Target, small ribosomal subunit protein uS10c (possibly a single domain of it): MKIRLQIKAYDYRLMNQVCDKICSIVTLTNANLKGPVPLPTRRKIYCVLRSPHVNKDAREHFEIKTYKRLIDIQNSSLQTIDSLKQLNLPAGIDLCVNFI

Starting antibody Fv, with VH and VL each numbered sequentially: VH: EVQLQESGPSLVKPSQTLSLTCSVTGDSITNDYWSWIRKFPGNKLEYMGYIDLEGDTDYHPSLKSRISITRDTSKNQYYLQLNSVTTEDTATYYCASMLNLVWGAGTTVTVSS VL: DIVLTQSPATLSVTPGDSVSLSCRASQSVSSYLHWYQQKSHESPRLLIKYASTRVSGIPSRFSGSGSGTDFTLSINSVETEDFGMYFCQQTYSDHWTFGGGTKLEIK

This is the structural model for those sequences.
């Protein structure tokens, strides 16, 4: 059974923690791991003026990064699936699961 | 099994655009992530960027202003374009699968007048 | 970017010797460290994936160990076909990086 996981996070360290947990589960249940592969990071830059009466050179920029990673799991077992279902995801993680 | 083969010119003049093709067999190009990697004289390897399942790309910041990676799913090929090359772009160029960690044989490109 | 430092740069050995090649990362890459062999004019050949998992078809004399920042590729009883370049690769970060390589050559 092949499973494709897409993981989104705003925090790089949190992303790595979750990926490490998933990889540990895959290894312990003798499934085959492919990835994690970084997907294109979404970066949105917002350009705002601090005040309408301020010089144009007083602009501020905000950047929001959404980190994404892909993991494929091959030869997954019922134990692999059950362990992944019981995985406690911290706040700030979005996990998308596709069976393929 | 997945196999990759690079093709393109072996000599490119400075300021021109380097264009390479990677032909993929043994899997559909839509089932993996496909990267370009180059090896400079002196054996230093540099990751250049990739194209994902949906055709979206990500590039190493050092190359972002002049690199383009595209694909043609009907031909099962993906492509590298590197604009405004200099002699420092002389390298062996490899295409590679990101999920399977399989590389092509590589093609050597010399940038010289 | 994460720097991978391989040592030694060159290993001169006699067939039958056992050797260890080191790869050190500038920050933790967890277990996302892979080892390749590359002979002249050939594509890189993946030997070990995810620090310690030997790829199917790779002889059992090859093994990998380590996690975090310190990784080792071991070759037990080197054979004449093993001479060539070995390099490590990390896939932990958004930008892949590679070690400078260790050349394994006949003494």
């Amino acid at each position: 059974m092949k499973i494709r996981l897409q993981i989104k996070a705003y925090d790089y360290r949190l992303m790595n923690q979750v990926c490490d947990k998933i990889c540990s589960i895959v290894t312990l249940t003798n499934a085959n791991l492919k990835g994690p592969v970084p997907l294109p990071t979404r970066r949105k830059i917002y350009c705002v003026l601090r005040s309408p009466h301020v010089n144009k050179d007083a602009r501020e920029h905000f950047e929001i990064k959404t980190y994404k990673r892909l993991i494929d799991i091959q030869n997954s077992s019922l134990q692999t699936i059950d362990s992944l279902k019981q995985l406690n995801l911290p706040a700030g993680i979005d996990l998308c699961v596709n069976f393929i | 099994e997945v196999q990759l083969q690079e093709s393109g010119p072996s000599l490119v003049k400075p300021s021109q655009t380097l264009s390479l093709t990677c032909s993929v067999t043994g899997d559909s190009i839509t089932n993996d992530y496909w990267s370009w990697i180059r090896k400079f004289p002196g054996n230093k390897l540099e990751y250049m960027g990739y194209i994902d399942l949906e055709g979206d790309t990500d590039y190493h910041p050092s190359l972002k202003s002049r690199i383009s990676i595209t694909r043609d799913t009907s031909k099962n090929q993906y492509y590298l374009q590197l604009n405004s090359v200099t002699t420092e772009d002389t390298a062996t160029y490899y295409c590679a699968s990101m999920l399977n960690l399989v590389w092509g044989a590589g093609t050597t490109v010399t940038v010289s007048s | 970017d994460i720097v991978l430092t391989q040592s030694p740069a060159t290993l001169s050995v006699t067939p039958g010797d056992s050797v260890s090649l080191s790869c050190r990362a500038s920050q933790s890459v967890s277990s996302y460290l892979h080892w390749y062999q590359q002979k002249s004019h050939e594509s890189p050949r993946l030997l070990i994936k995810y620090a310690s998992t030997r790829v199917s078809g790779i002889p059992s004399r090859f093994s990998g160990s380590g996690s975090g920042t310190d990784f080792t590729l071991s070759i037990n009883s080197v054979e004449t076909e093993d001479f060539g370049m070995y390099f490590c690769q990390q896939t932990y970060s958004d930008h892949w990086t590679f070690g400078g390589g260790t050349k394994l050559e006949i003494k």

The site centered on the target's G35–P40 loop, flanked by helical residues (Y12, N16, D20, C23) and strand residues (R4, N32–K34, R69, L70, D72). At the start, VH lay against target V37, L39, P40 and L70 and reached R4 and K34, while VL covered the helix and the stretch from L33 to P36. All structures here were modelled, and their effects on binding were predicted by scoring the interfaces rather than measured.

## Round 1: VL Y92R

VL Y92R, in CDR-L3, scored above the starting design. The tyrosine had hydrogen-bonded to target N16 and, through its backbone, to R69. Arginine gave up those bonds, still packed against N16, and formed a salt bridge with target D20. Elsewhere, VL D94 paired with target R69 and VL K49 hydrogen-bonded to target N32. The new charge pairs probably explain the gain. This became the parent sequence.

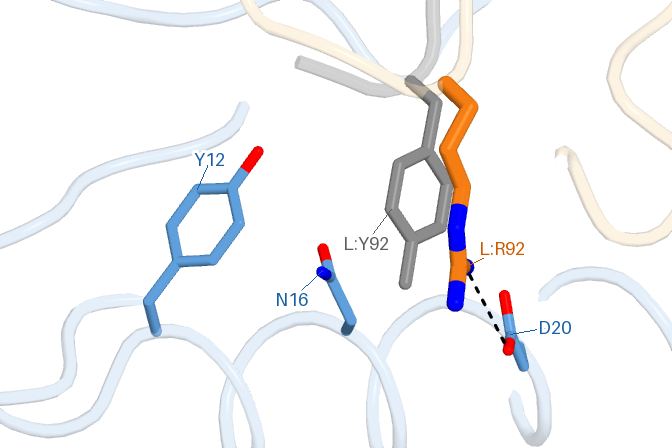
VL Y92R near target Y12, N16 and D20, with the old side chain gray, the new one orange and target residues blue. Dashes in these pictures mark polar contacts in a single prediction; the text counts only contacts that most of the models share.

## Round 2: VH L53K/L99M

The pair VH L53K/L99M scored below the parent sequence. In CDR-H2, L53 had rested on target L70, whereas lysine lost that contact and put a positive charge near target R4. In CDR-H3, methionine kept the leucine's contacts with target K34, V37 and L70 and added D72. Repulsion from R4 is a plausible cause, though the mutations were not tested separately.

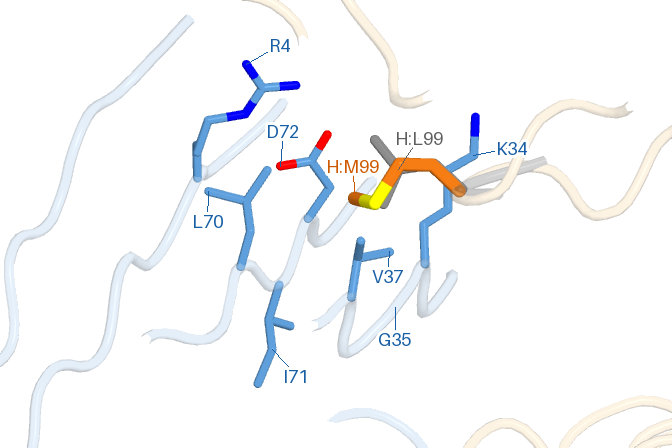
VH L99M with target K34, V37, L70 and D72.

## Round 3: VH Y33W and VL Y50S

Combining VH Y33W with VL Y50S lowered the score. Tryptophan in CDR-H1 covered the same target V37, L39 and L70 as tyrosine. In CDR-L2, Y50 had lain against target L33 and G35 and hydrogen-bonded to the G35 backbone, while the much shorter serine made no lasting contact. That loss seems the likelier culprit.

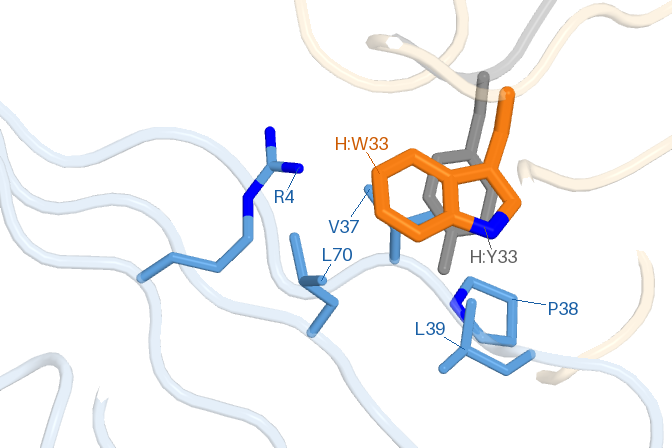
VH Y33W beside target V37, L39 and L70.

## Round 4: VH L99V/N100Q

With VH L99V/N100Q, the design fell far below the parent sequence. L99 had packed against target K34, V37 and L70, and N100 had hydrogen-bonded to K34. The mutant could not be placed on the target with confidence, so there were no new contacts to interpret. Branching close to the backbone at 99 and a longer amide at 100 may together have disturbed this short CDR-H3.

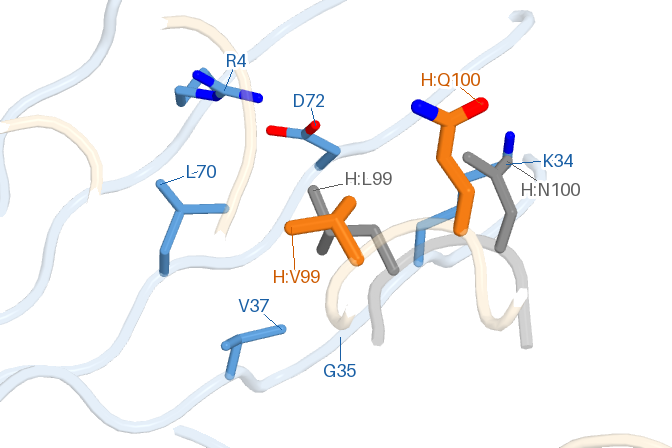
VH L99V/N100Q with target K34, V37 and L70.

## Round 5: VL Y32A/Y50L

VL Y32A/Y50L came in below the parent sequence. In CDR-L1, Y32 had covered target C23 and P36 and hydrogen-bonded to D20, and alanine kept none of this. Leucine at 50 still touched target L33 but lost both the packing and the hydrogen bond at G35. Removing two rings probably left the start of the target loop poorly covered.

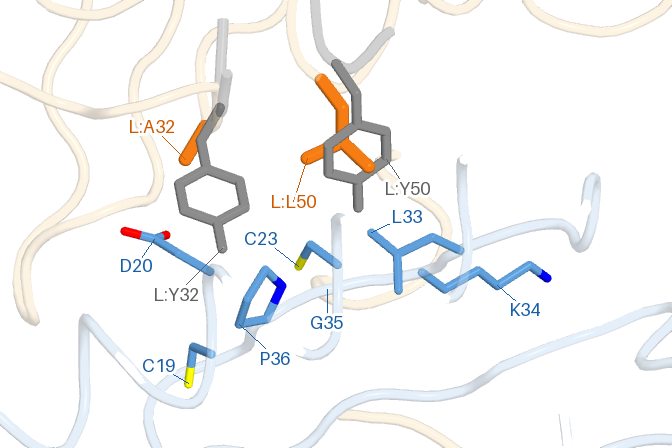
VL Y32A/Y50L around target D20, C23, L33, G35 and P36.

## Round 6: VL S93L

The score dropped with VL S93L. This CDR-L3 serine had only grazed target Y12, and leucine brushed Y12 and N16 without packing firmly on either. These contacts do not explain the drop.

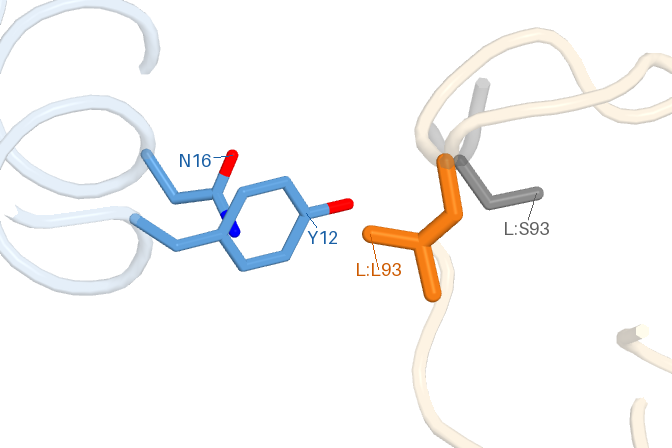
VL S93L near target Y12 and N16.

## Round 7: VH L53M and VL S30R

VH L53M together with VL S30R scored below the parent sequence. Methionine kept the contact with target L70 and added R4. In CDR-L1, arginine turned a marginal contact with target D20 into a salt bridge. Both look favorable on paper, so the cause is unclear. VL R92 already paired with D20, and a second arginine there may have been redundant.

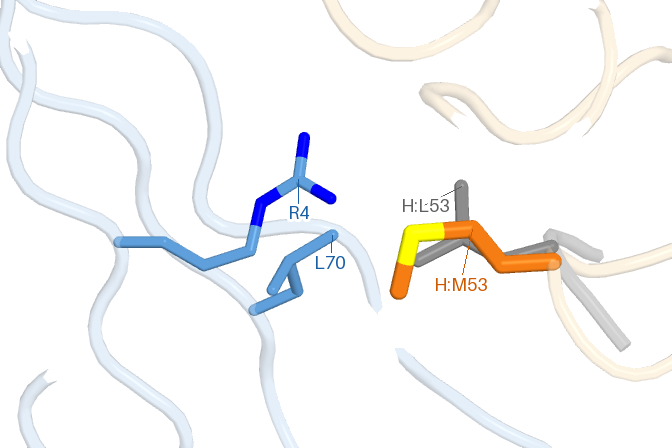
VH L53M next to target R4 and L70.

## Round 8: VH Y33P and VL Y32F

VH Y33P with VL Y32F scored above the parent sequence. Proline, though much smaller than tyrosine, still packed against target V37, L39 and L70. Neighboring VH D32 gained a salt bridge with target R4, while also coming near the like-charged D72. Phenylalanine stayed on target C23 and P36 but lost the hydrogen bond to D20.

Proline may have shaped CDR-H1 favorably, and VL R92 may have made the tyrosine hydroxyl unnecessary, but the credit cannot be divided. Both mutations were carried forward.

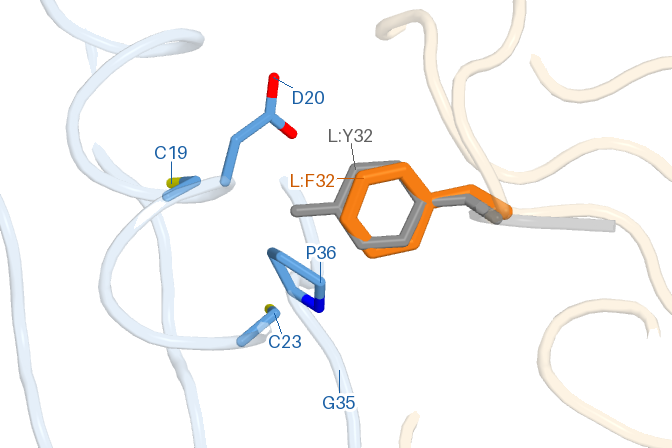
VL Y32F with target D20, C23 and P36.

## Round 9: VH N100D/L101K

VH N100D/L101K raised the score. Aspartate, nearly the same shape as asparagine, converted the hydrogen bond with target K34 into a salt bridge. Position 101 had no stable target contact as either leucine or lysine. The charge pair is the natural explanation, although an indirect effect of K101 cannot be excluded. Both joined the parent sequence.

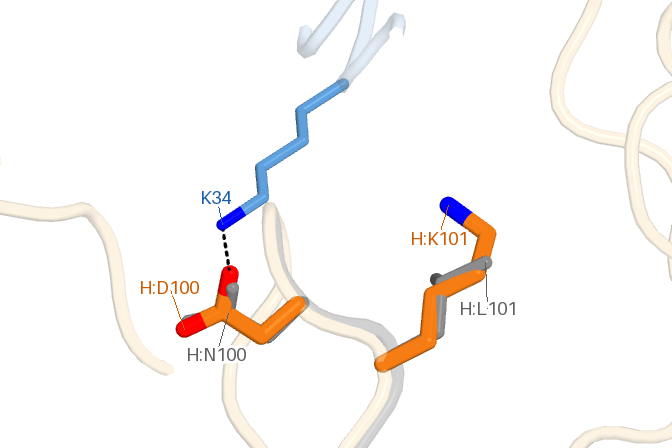
VH N100D/L101K near target K34.

## Round 10: VL S30N

VL S30N scored about level with the parent sequence and was not kept. Asparagine hydrogen-bonded to target D20, which serine had hardly reached. An exposed hydrogen bond often just replaces one with water, which could be why it added nothing evident.

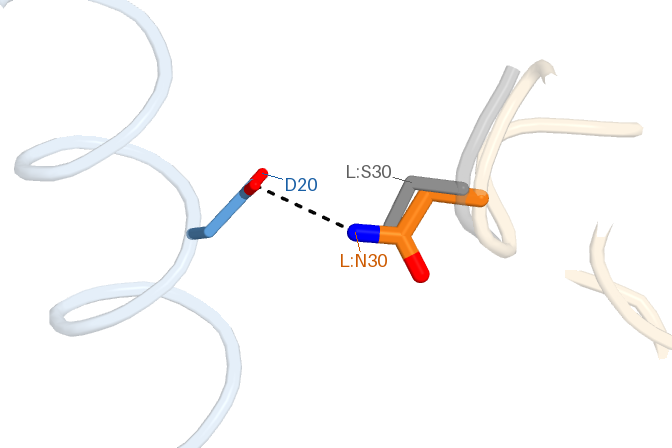
VL S30N beside target D20.

## Round 11: VH D58L and VL K49L

The score hardly moved with VH D58L plus VL K49L, so the parent sequence stood. In CDR-H2, leucine sat against target P40 as aspartate had. Framework residue VL 49 lost its hydrogen bond to target N32, and the salt bridge between VH D56 and target R42 also disappeared. Either these polar contacts mattered little, or leucine on P40 offset them.

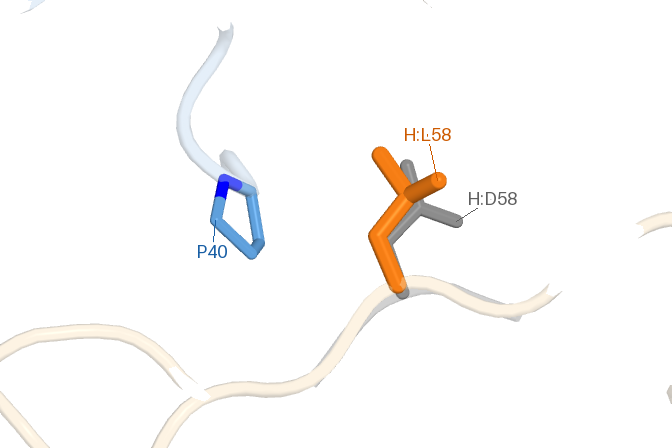
VH D58L against target P40.

## Round 12: VH D56N

VH D56N left the score essentially unchanged. Asparagine preserved this CDR-H2 position's packing on target P40 but, being neutral, lost the salt bridge to R42. That charge pair apparently contributed little.

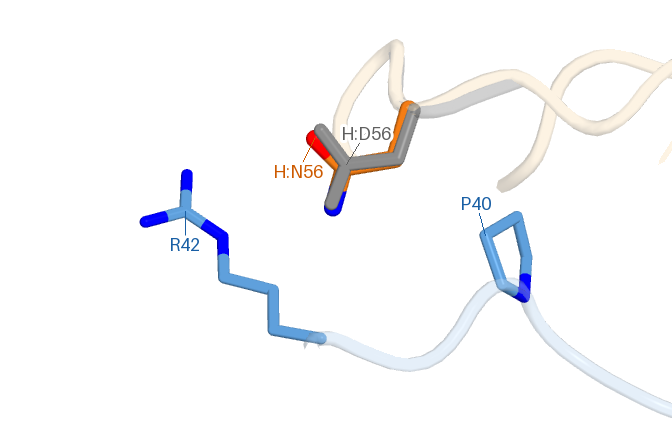
VH D56N with target P40 and R42.

## Round 13: VH D56S

VH D56S scored on a par with the parent sequence. Even the small serine touched target P40, again without the R42 salt bridge. Position 56 thus seemed to need neither its charge nor its full size, and the aspartate simply stayed.

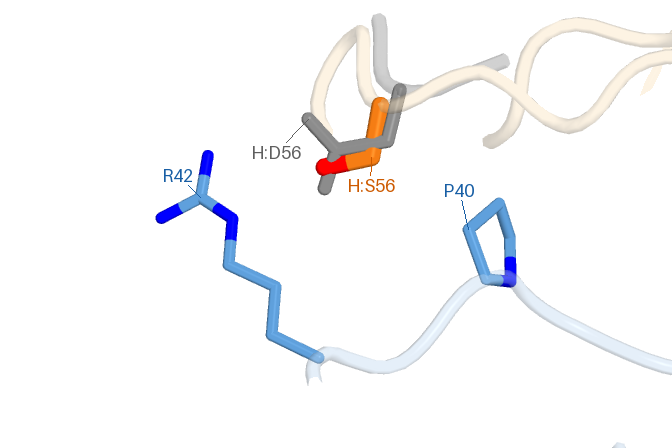
VH D56S with target P40 and R42.

## Round 14: VH P33S and VL K49I

VH P33S with VL K49I roughly tied the parent sequence and was not adopted. Serine only skimmed target V37 and L39, and VH D32 lost both its salt bridge to target R4 and its unfavorable approach to D72. Isoleucine could not hydrogen-bond to target N32. New packing by VH M98 on target P38 and VH L99 on D72 may have compensated. Proline at 33 did not appear essential.

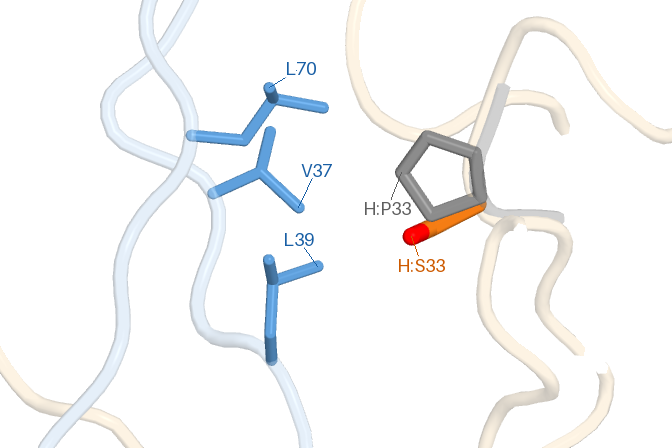
VH P33S near target V37, L39 and L70.

## Round 15: VH P33Y and VL D94Q

Pairing VH P33Y with VL D94Q sent the score far below that of the parent sequence. The restored tyrosine touched target L39 and L70 but not V37, and VH D32 moved away from target R4 and D72. In CDR-L3, glutamine stayed on target P38 but traded the R69 salt bridge for a hydrogen bond to the L39 backbone. VH Y50 also lost its packing on P38.

Earlier parent sequences had carried VH Y33, which casts suspicion on the lost R69 pair, but undoing the proline may have contributed too.

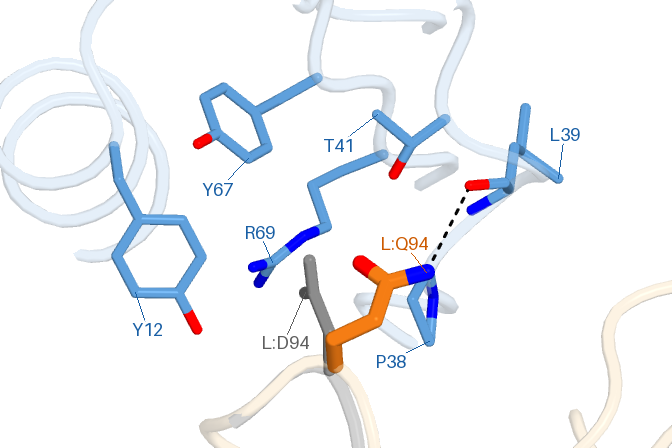
VL D94Q among target P38, L39 and R69.

## Round 16: VH D100G and VL Y50F

VH D100G and VL Y50F together scored below the parent sequence. Glycine removed the salt bridge to target K34. Phenylalanine held on to target L33 but lost G35, including the backbone hydrogen bond that requires the hydroxyl. Either loss could account for the result, and both fit the earlier rounds at these positions.

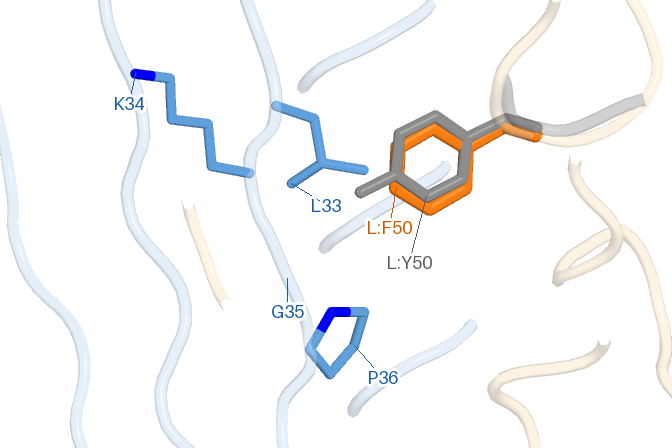
VL Y50F along target L33, K34, G35 and P36.

## Round 17: VL K49L

On its own, VL K49L made no appreciable difference to the score. The hydrogen bond to target N32 vanished, and neighboring VL Y50 stopped packing on G35 while retaining its backbone hydrogen bond. The N32 contact therefore looked dispensable, though the parent sequence kept its lysine.

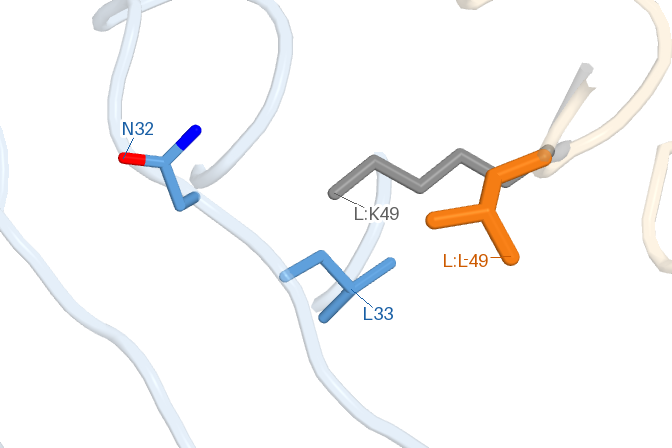
VL K49L near target N32 and L33.

## Round 18: VH L99E and VL S93G

VH L99E with VL S93G scored about the same as the parent sequence, which was retained. Glutamate abandoned the leucine's packing on target K34, V37 and L70 and formed a salt bridge with R4, at the price of lying against the acidic D72. Glycine made only glancing contacts with target Y12, N16, P38 and R69. Gains and losses may have cancelled.

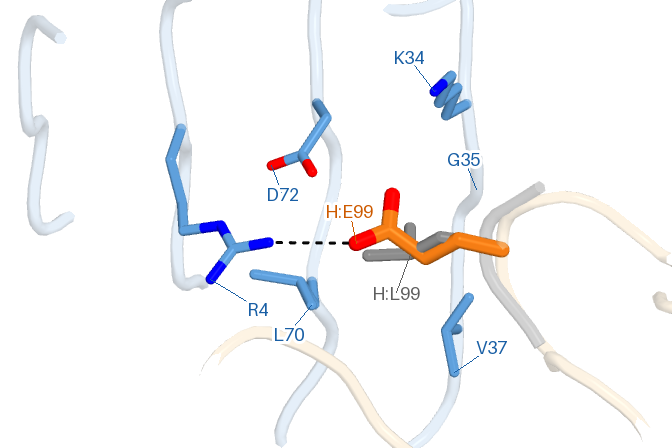
VH L99E with target R4, K34, V37, L70 and D72.

## The best design and what the target wants

The best design came from round 9 and carried VH Y33P/N100D/L101K and VL Y32F/Y92R. It scored far above the start, with a confidently modelled interface.

Its sequence: VH: EVQLQESGPSLVKPSQTLSLTCSVTGDSITNDPWSWIRKFPGNKLEYMGYIDLEGDTDYHPSLKSRISITRDTSKNQYYLQLNSVTTEDTATYYCASMLDKVWGAGTTVTVSS VL: DIVLTQSPATLSVTPGDSVSLSCRASQSVSSFLHWYQQKSHESPRLLIKYASTRVSGIPSRFSGSGSGTDFTLSINSVETEDFGMYFCQQTRSDHWTFGGGTKLEIK

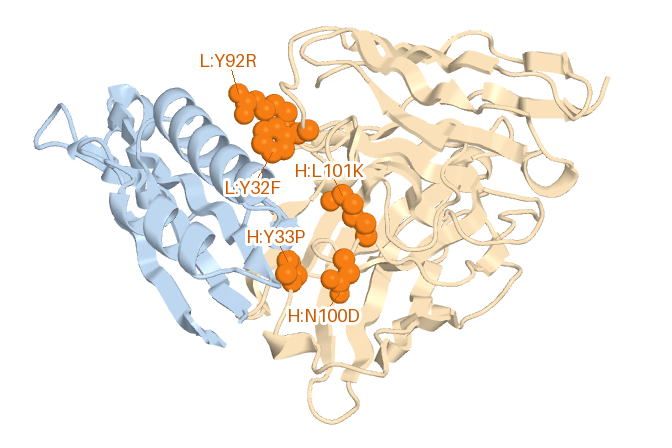
The whole final complex, with the target pale blue, the binder pale orange and side chains that differ from the start as orange spheres.

The predictions favor nonpolar cover over the target's G35–P40 loop, surrounded by complementary charges. That means an arginine at VL 92 for target D20, and aspartates at VH 100 for K34 and VL 94 for R69. Only the arginine was tested alone, so the other assignments are less certain.

At VL 32 the models favor an aromatic ring over target C23 and P36, with no need for a hydroxyl. At VL 50 they favor tyrosine, which can bond to the G35 backbone, since every design replacing it scored lower. Over target V37, L39 and L70, small residues at VH 33 fared better than large aromatics, always alongside a second mutation. Leucine suited VH 99, although a design with glutamate matched it. VL W96 and VH Y50 and M98 also covered the loop but were never varied.

The results argue against a positive charge near target R4, a second arginine at D20, leucine at VL 93, and the VH L99V/N100Q combination. Polar contacts to target N32 and R42, or an extra hydrogen bond from VL 30 to D20, made little difference to predicted binding.